Interviewer: How does an antibody grip a site where aromatic and aliphatic side chains lie among charges of both signs? It has to cover the greasy parts without stranding a charge away from water. That is the problem posed by our target, an ASCH domain-containing protein from Actinomycetes.

The target sequence is: MASRPSHLATTPRSRDMPIYKQYYDLIANGSKTVEVRVAYSSMLRIKAGDRIRFTCRAESTLTQVKRVARYGTFDEMFDHESAAAINPTVTAEEQLRAIRDIFPAEKEALGVLAIEVAKVDAP

The starting antibody Fv is: VH: QVQLVQSGAEVKKPGSSVKVSCKASGYTEDFDIFHWVRQAPGQGLEWMGVIDLEDDETDYNQRFKGRVTITADESTSTAYMELSSLRSEDTAVYYCARSDFNRYSLEYWGQGTLVTVSS VL: DIVMTQTPLSLSVTPGQPASISCRSSRSLLNRGGSNKLHWYLQKPGQSPQLLIYKASNRFIGVPDRFSGSGSGTDFTLKISRVEAEDVGVYYCSQSVQVNPTFGQGTKLEIK

The two are predicted to dock like this:
């Protein structure tokens, strides 16, 4: 049985993360299991066991973090992560273009996180 | 629907500091990414910096680095901009503006806060 | 910093006539994702700026269809098919391809 944090240590973190409707729907229906973020200092604190509530308008889906992987670039990430797990409706190339439309090159230089999640209601 | 309401006008002496607030209200569906833009009398628009309220990540225009501090309170959807070591050249209207996370188009703007620096 | 250059700096137009404003950038605004990160704003007299066009050619919600944007790379145009009295103000282009957005110097539109 894995040791739990001590009484004085923090519990697993919980946070809300807003997300666009098209990606929210994919998380909510279970077809997207990997979320991609720039490795800002706050994002680096996300650990396996944490909970993320993805929000879109009045809707939310509670998930638990299963795994966090860090890459130097989006290209490297797509070499190691399933494009279908990130977005099953488009190819890896289409995903890369969309991600780079969101993030300026300076932000990619901070690094890339692949955050694998599972819906809480699923287990 | 989305409204950005800024704190009121300020008159400041050279060498002092000012802190302007910007509160988002109304139905907001997406993001708390707040930009600060200033406009000196009769002049154009000058971007000062940005904060993402989700993680307090900031970026600053290097012209202002060292004098501008942008902070936020996610629980109240309020962003703050503090400008220190004020000079008469800092007399301007200071705007907050909000963007969605896919792009840095400034979709919603506050009413502006006039800061006058005079002795 | 990317320099944004607008022409003309002022424009006087008879109501009902078309108007055209040019914006040129010192480097390409076409990002790796295929979008032109160029935006147009209008600041009416005594008001805050308002977004008109984003990503070169997309009208923001509530913007009349007499406004249109075009262009790619370094050369962009905002057109007003029929100028109305409510269109007076200063028009700004802006880029967001870099972390540090920059604005053009503005184009003042007047009714004559």
């Amino acid at each position: 049985m894995a040791s739990r944090p001590s009484h004085l240590a923090t519990t697993p973190r919980s946070r809300d993360m807003p997300i666009y409707k098209q990606y929210y729907d994919l998380i909510a229906n279970g077809s997207k299991t990997v979320e991609v973020r720039v490795a800002y200092s706050s994002m680096l604190r996300i650990k396996a066991g944490d909970r993320i509530r993805f929000t879109c308008r009045a809707e939310s889906t509670l998930t638990q973090v299963k795994r966090v992987a860090r890459y130097g670039t989006f290209d490297e990430m797509f070499d190691h992560e399933s494009a279908a797990a990130i977005n099953p409706t488009v190819t890896a190339e289409e995903q890369l273009r969309a991600i780079r439309d969101i993030f300026p090159a300076e932000k990619e230089a901070l690094g890339v996180l692949a955050i694998e999640v599972a819906k809480v209601d699923a287990p | 629907q989305v409204q950005l309401v800024q704190s009121g006008a300020e008159v400041k002496k050279p060498g002092s500091s000012v802190k302007v607030s910007c509160k988002a209200s109304g139905y907001t569906e997406d993001f708390d990414i707040f930009h600060w833009v200033r406009q000196a009398p009769g002049q154009g628009l000058e971007w000062m910096g940005v904060i993402d309220l989700e993680d307090d990540e900031t970026d600053y225009n290097q012209r202002f680095k060292g004098r501008v501090t942008i902070t936020a309170d996610e629980s109240t959807s309020t962003a703050y901009m503090e400008l220190s070591s004020l000079r008469s050249e800092d007399t301007a209207v200071y705007y907050c503006a909000r963007s969605d996370f896919n792009r840095y188009s400034l979709e919603y703007w506050g009413q502006g806060t006039l800061v006058t620096v005079s002795s | 910093d990317i320099v944004m250059t607008q022409t003309p700096l002022s424009l006087s137009v008879t109501p009902g006539q078309p108007a055209s404003i040019s914006c040129r950038s010192s480097r390409s605004l076409l990002n790796r994702g295929g979008s032109n990160k160029l935006h147009w704003y209008l600041q009416k007299p005594g008001q805050s700026p308002q977004l008109l066009i984003y990503k070169a050619s997309n009208r923001f919600i509530g913007v009349p269809d007499r406004f249109s944007g075009s262009g790619s790379g370094t050369d962009f145009t905002l057109k007003i098919s029929r100028v109305e009295a409510e269109d007076v103000g200063v028009y700004y282009c802006s880029q967001s391809v870099q972390v540090n957005p920059t604005f053009g110097q503005g184009t003042k539109l007047e009714i004559k």

Designer: All structures and binding effects described here are computed predictions, not laboratory measurements. Numbering runs sequentially along each chain. Antibody residues carry VH or VL, and all others belong to the target.

Interviewer: What does VH D59L in CDR-H2 do together with VL G33N in CDR-L1?

Designer: The starting design has no reliable pose, so the old contacts are unknown. The pair is disfavored by the calculation. Removing an acid and replacing a flexible glycine leaves the placement uncertain, with no contacts to explain the result.

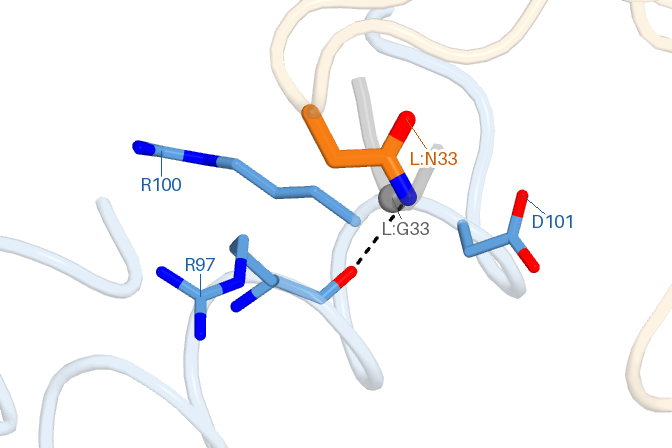
VL G33N is shown with target R97, R100 and D101, with the old residue gray, the new one orange and target residues blue. Each close-up shows one of several predicted models, with close polar atoms joined by dashes; only those that persist from model to model count as bonds in the text.

Interviewer: And VH Y104L, in CDR-H3?

Designer: The tyrosine has no partners I can assign, and the variant is disfavored relative to the start. Leucine gives up the ring and hydroxyl, but without a trustworthy pose I cannot say whether either matters.

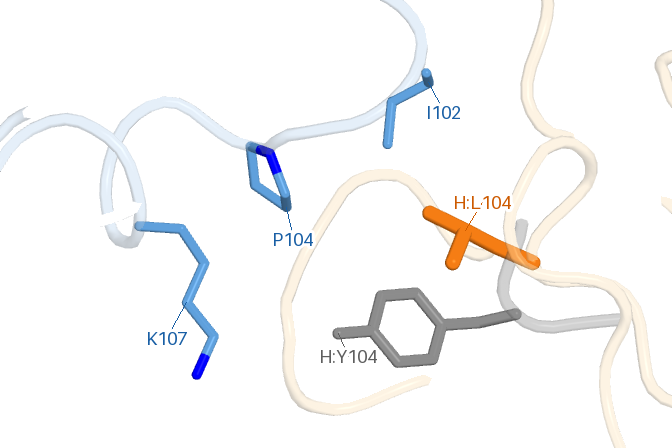
VH Y104L is shown with target I102, P104 and K107.

Interviewer: What about VL N31P/G33A/S35V?

Designer: These CDR-L1 residues also lack known contacts. The calculation disfavors the set, so the start remains the best design so far. The loop becomes less polar and probably stiffer, but its placement is still unresolved.

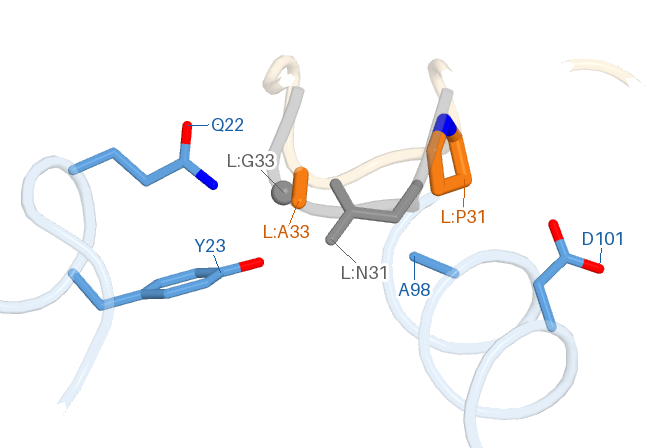
VL N31P/G33A is shown with target Q22, Y23, A98 and D101, with the old binder laid onto the new pose.

Interviewer: How does VH D30V in CDR-H1 fare with VL V97L in CDR-L3?

Designer: Again the old contacts are unknown. This variant is favored and becomes the best design so far. A credible pose emerges, with VH V30 grazing Y20 and Q22, and VL L97 brushing P104. Removing a charge beside an aromatic ring may help, though neither mutation can take the credit alone.

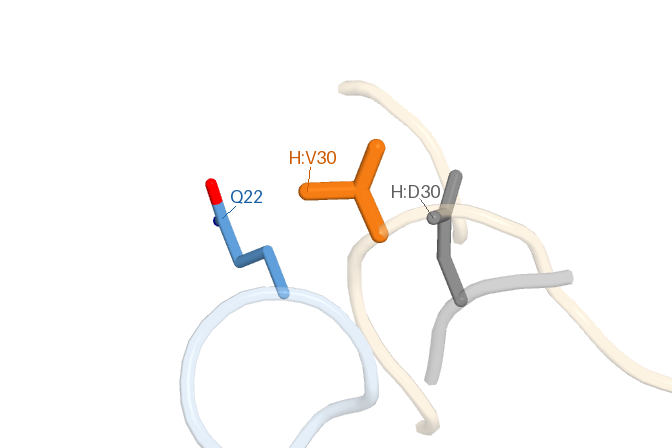
VH D30V is shown with target Q22, with the old binder laid onto the new pose.

Interviewer: On that background, what happens with VH E54I?

Designer: This CDR-H2 glutamate lies against I19, Y20 and R37 and hydrogen-bonds to the Y20 backbone, but it is also near the acidic E35. With isoleucine, the modelled interface improves greatly, and the mutation is kept.

VH I54 rests on P18 and Y20 and retains a backbone hydrogen bond to R37. Nearby, VH E29 gains a hydrogen bond to the K21 backbone and VH D32 to Y20, while VH F31 loses its packing and VL K37 its salt bridge to D101. The likely benefit is relief of charge repulsion, plus a nonpolar side chain on a nonpolar patch.

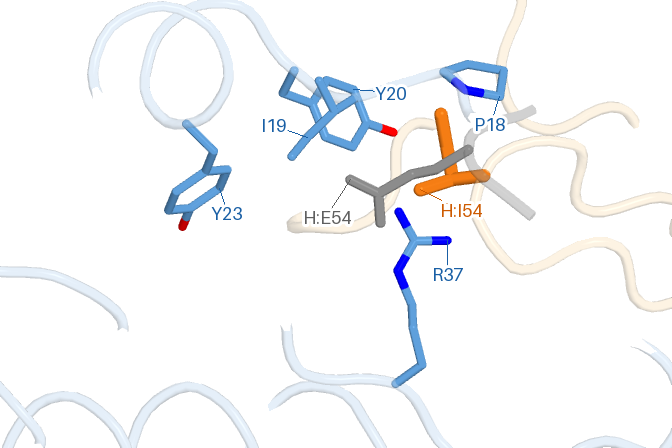
VH E54I is shown with target P18, I19, Y20, Y23 and R37.

Interviewer: What of VH T28S with VL S35N/K37S?

Designer: VH T28, in CDR-H1, makes a backbone hydrogen bond to R57. In CDR-L1, VL S35 hydrogen-bonds to D101, and VL K37 to its backbone. The modelled interface deteriorates, so the set is dropped. VL N35 still bonds to D101, but VL S37 has no lasting contact, VH S28 only skims R57, and the recently gained CDR-H1 hydrogen bonds disappear. Those lost polar links plausibly account for the result.

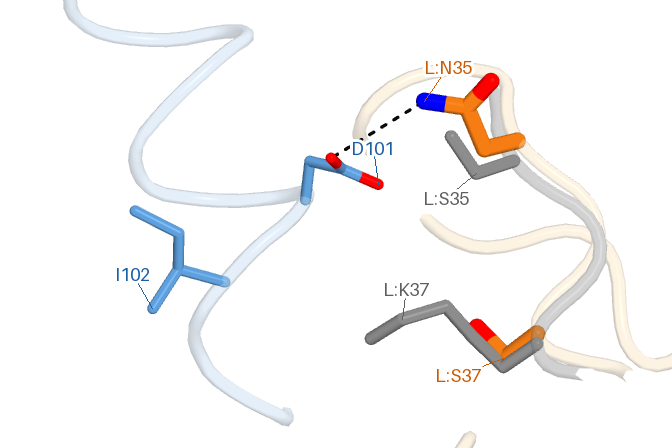
VL S35N/K37S is shown with target D101 and I102.

Interviewer: And VH F101E with VL G33F?

Designer: VH F101, in CDR-H3, nestles among Y20, I102 and F103, with a backbone hydrogen bond to Y20. VL G33 just reaches R97, R100 and D101. The pair is strongly disfavored, and the antibody no longer has a dependable pose. Putting a carboxylate into a hydrophobic cluster is probably costly, although bulk in place of the glycine may also contribute.

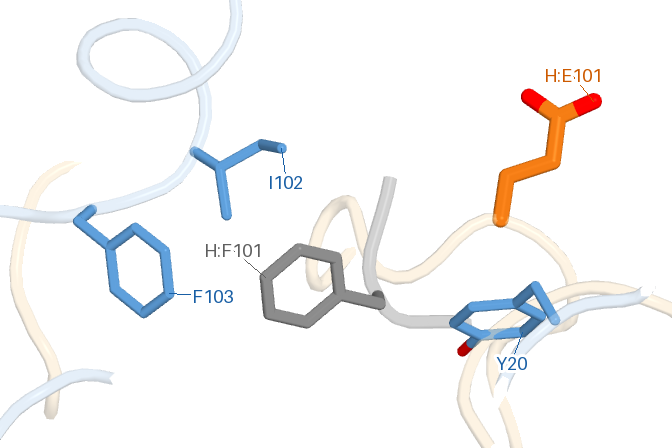
VH F101E is shown with target Y20, I102 and F103, with the variant laid onto the earlier design's pose.

Interviewer: What does VH Y104W do?

Designer: The tyrosine makes only glancing contact with I102. The modelled interface is essentially unchanged, so tyrosine stays. Tryptophan adds a hydrogen bond to the I102 backbone while VH D56 loses its hold on S42, and the effects may cancel.

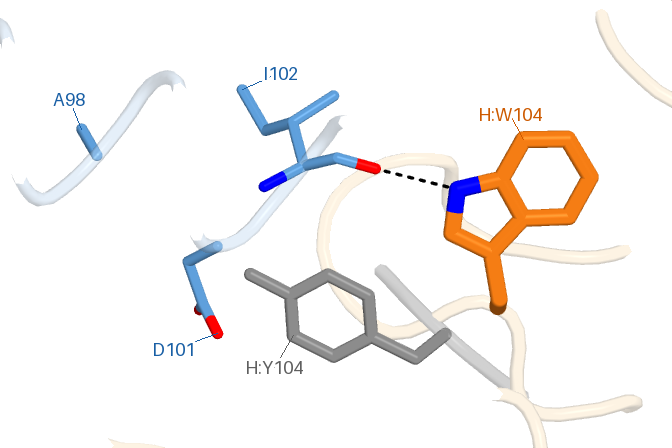
VH Y104W is shown with target A98, D101 and I102.

Interviewer: How about VH D55E/F101Y?

Designer: VH D55, in CDR-H2, forms a salt bridge with R37 and leans on Y40, while VH F101 sits in the hydrophobic cluster. The calculation favors the pair, making it the best design so far. VH E55 gives up the salt bridge and lies along Y40 and F103, and VH Y101 still covers Y20 and I102. The longer acid may fit the aromatic surface better, but with contacts lost as well, the cause is unclear.

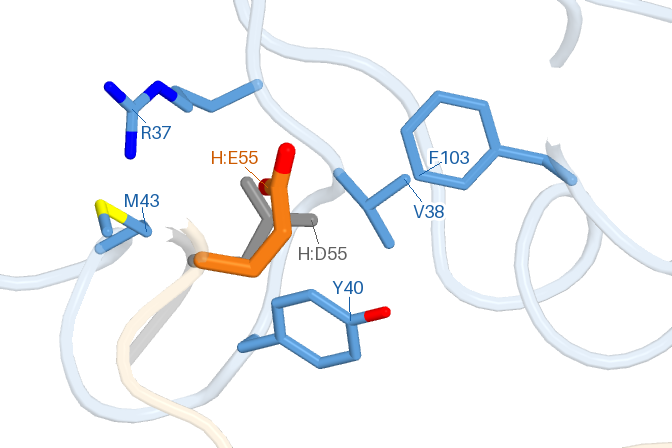
VH D55E is shown with target R37, V38, Y40, M43 and F103.

Interviewer: What comes of VH N102L/S105A with VL Q98V?

Designer: In CDR-H3, VH N102 presses against I102 and VH S105 has no stable partner. VL Q98, in CDR-L3, lightly touches P104 and E106. The modelled interface improves, and all three mutations carry forward. Their contacts hardly change, although VH E29 now lies against R57. Leucine plausibly suits the hydrocarbon of I102 better than an amide does, but no variant isolates it.

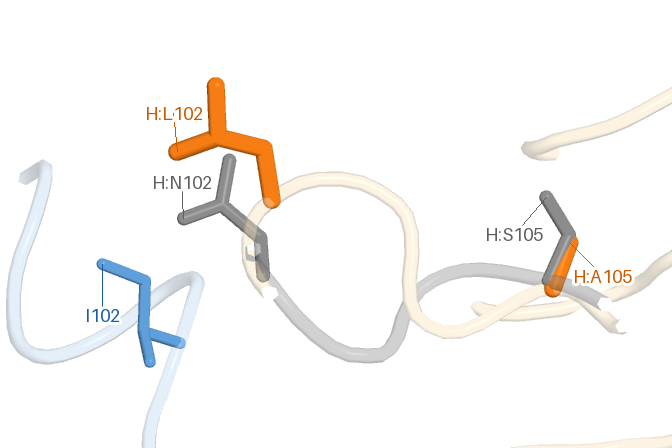
VH N102L/S105A is shown with target I102.

Interviewer: And VL K37L by itself?

Designer: The lysine donates a hydrogen bond to the D101 backbone. Replacing it is heavily disfavored by the calculation. Leucine makes no persistent contact, and VL N31 loses its own bond to that backbone. The lysine seems to support a polar network, which also fits the earlier variant with serine here.

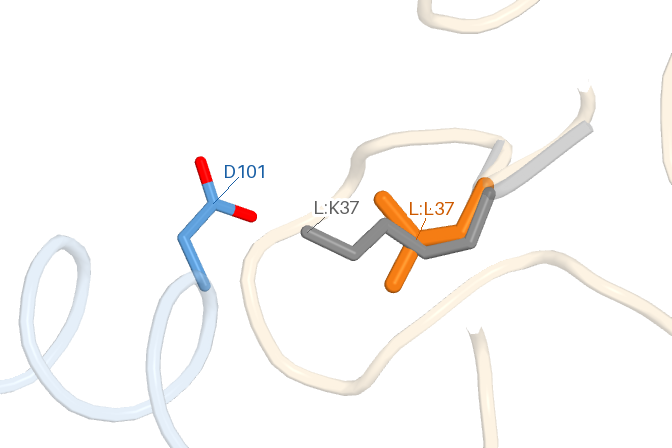
VL K37L is shown with target D101.

Interviewer: What about VH Y104R with VL S35N?

Designer: VH Y104 now has no consistent target contact, and VL S35 hydrogen-bonds to D101. The calculation is about neutral, and neither mutation is kept. VH R104 grazes I102, VL N35 keeps the bond to D101 and adds packing, and VL K37 gains a salt bridge there. Asparagine probably just does the serine's job.

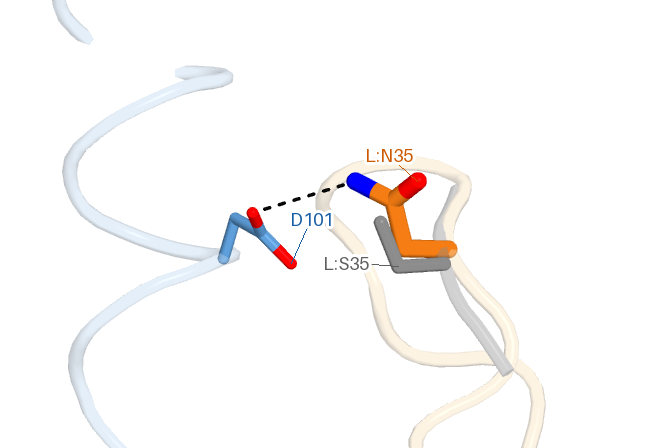
VL S35N is shown with target D101.

Interviewer: How does VL N31Y/G33V fare?

Designer: VL N31 hydrogen-bonds to both the side chain and backbone of D101, while VL G33 skirts R97, R100 and D101. The modelled interface deteriorates sharply. Yet new contacts form: VL Y31 meets R100 and A105 and hydrogen-bonds to E108, and VL V33 touches L96 and makes a backbone bond to R97. They apparently cannot replace the asparagine's bonds, or the salt bridge from VH E57 to K107, which also goes.

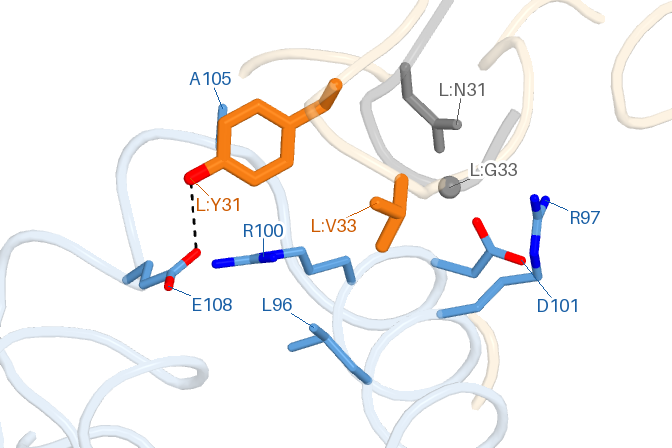
VL N31Y/G33V is shown with target L96, R97, R100, D101, A105 and E108.

Interviewer: And VL S35N/P101I?

Designer: VL S35 bonds to D101, whereas VL P101, in CDR-L3, has no regular contact with the target. The modelled interface holds roughly level, so the best design so far stands. VL I101 finds no partner either. The extra packing by VL N35 and the salt bridge from VL K37 to D101 recur, perhaps adding little at an acid that is already well satisfied.

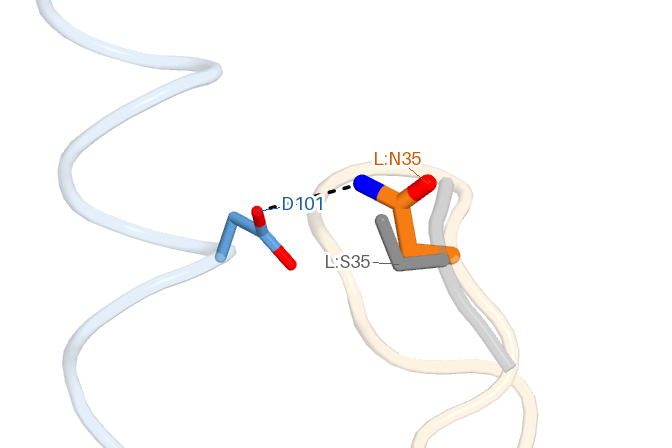
VL S35N is shown with target D101.

Interviewer: Which design is best overall?

Designer: The one with VH D30V/E54I/D55E/F101Y/N102L/S105A and VL V97L/Q98V. It is strongly favored over the start, and its interface is confidently predicted.

Its sequence is: VH: QVQLVQSGAEVKKPGSSVKVSCKASGYTEVFDIFHWVRQAPGQGLEWMGVIDLIEDETDYNQRFKGRVTITADESTSTAYMELSSLRSEDTAVYYCARSDYLRYALEYWGQGTLVTVSS VL: DIVMTQTPLSLSVTPGQPASISCRSSRSLLNRGGSNKLHWYLQKPGQSPQLLIYKASNRFIGVPDRFSGSGSGTDFTLKISRVEAEDVGVYYCSQSLVVNPTFGQGTKLEIK

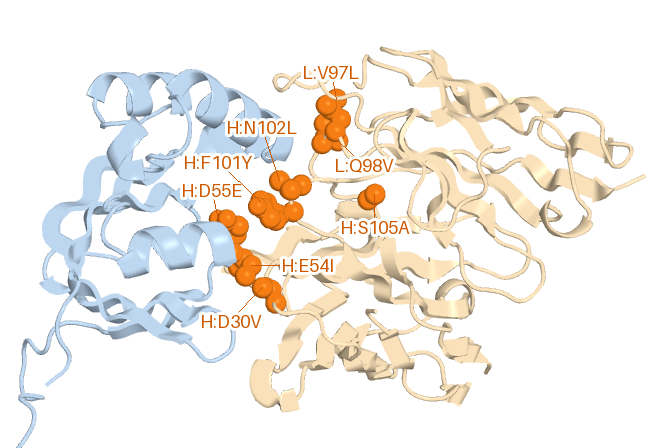
The whole final complex is shown with the target pale blue, the binder pale orange and side chains that differ from the start as orange spheres.

Interviewer: So what does this target want from a binder?

Designer: The predictions favor nonpolar cover over P18, Y20 and I102. The clearest case is isoleucine at VH 54. An aromatic ring at VH 101 and aliphatic side chains at VH 30 and VH 102 fit the pattern, though that evidence comes from combined mutations.

Around D101 they favor hydrogen-bond donors and positive charge: lysine at VL 37, asparagine at VL 31, and serine or asparagine at VL 35. In the final model, VL K55 also pairs with D101, while the acids VH E57 and VH D59 pair with K107.

The predictions argue against an acid at VH 54 near E35, and probably against one at VH 101. They also discourage hydrophobic replacements for the donors around D101, and every variant that replaces VL G33 is disfavored, though always alongside other mutations. Extra contacts alone are not enough, so match each side chain to the chemistry it faces.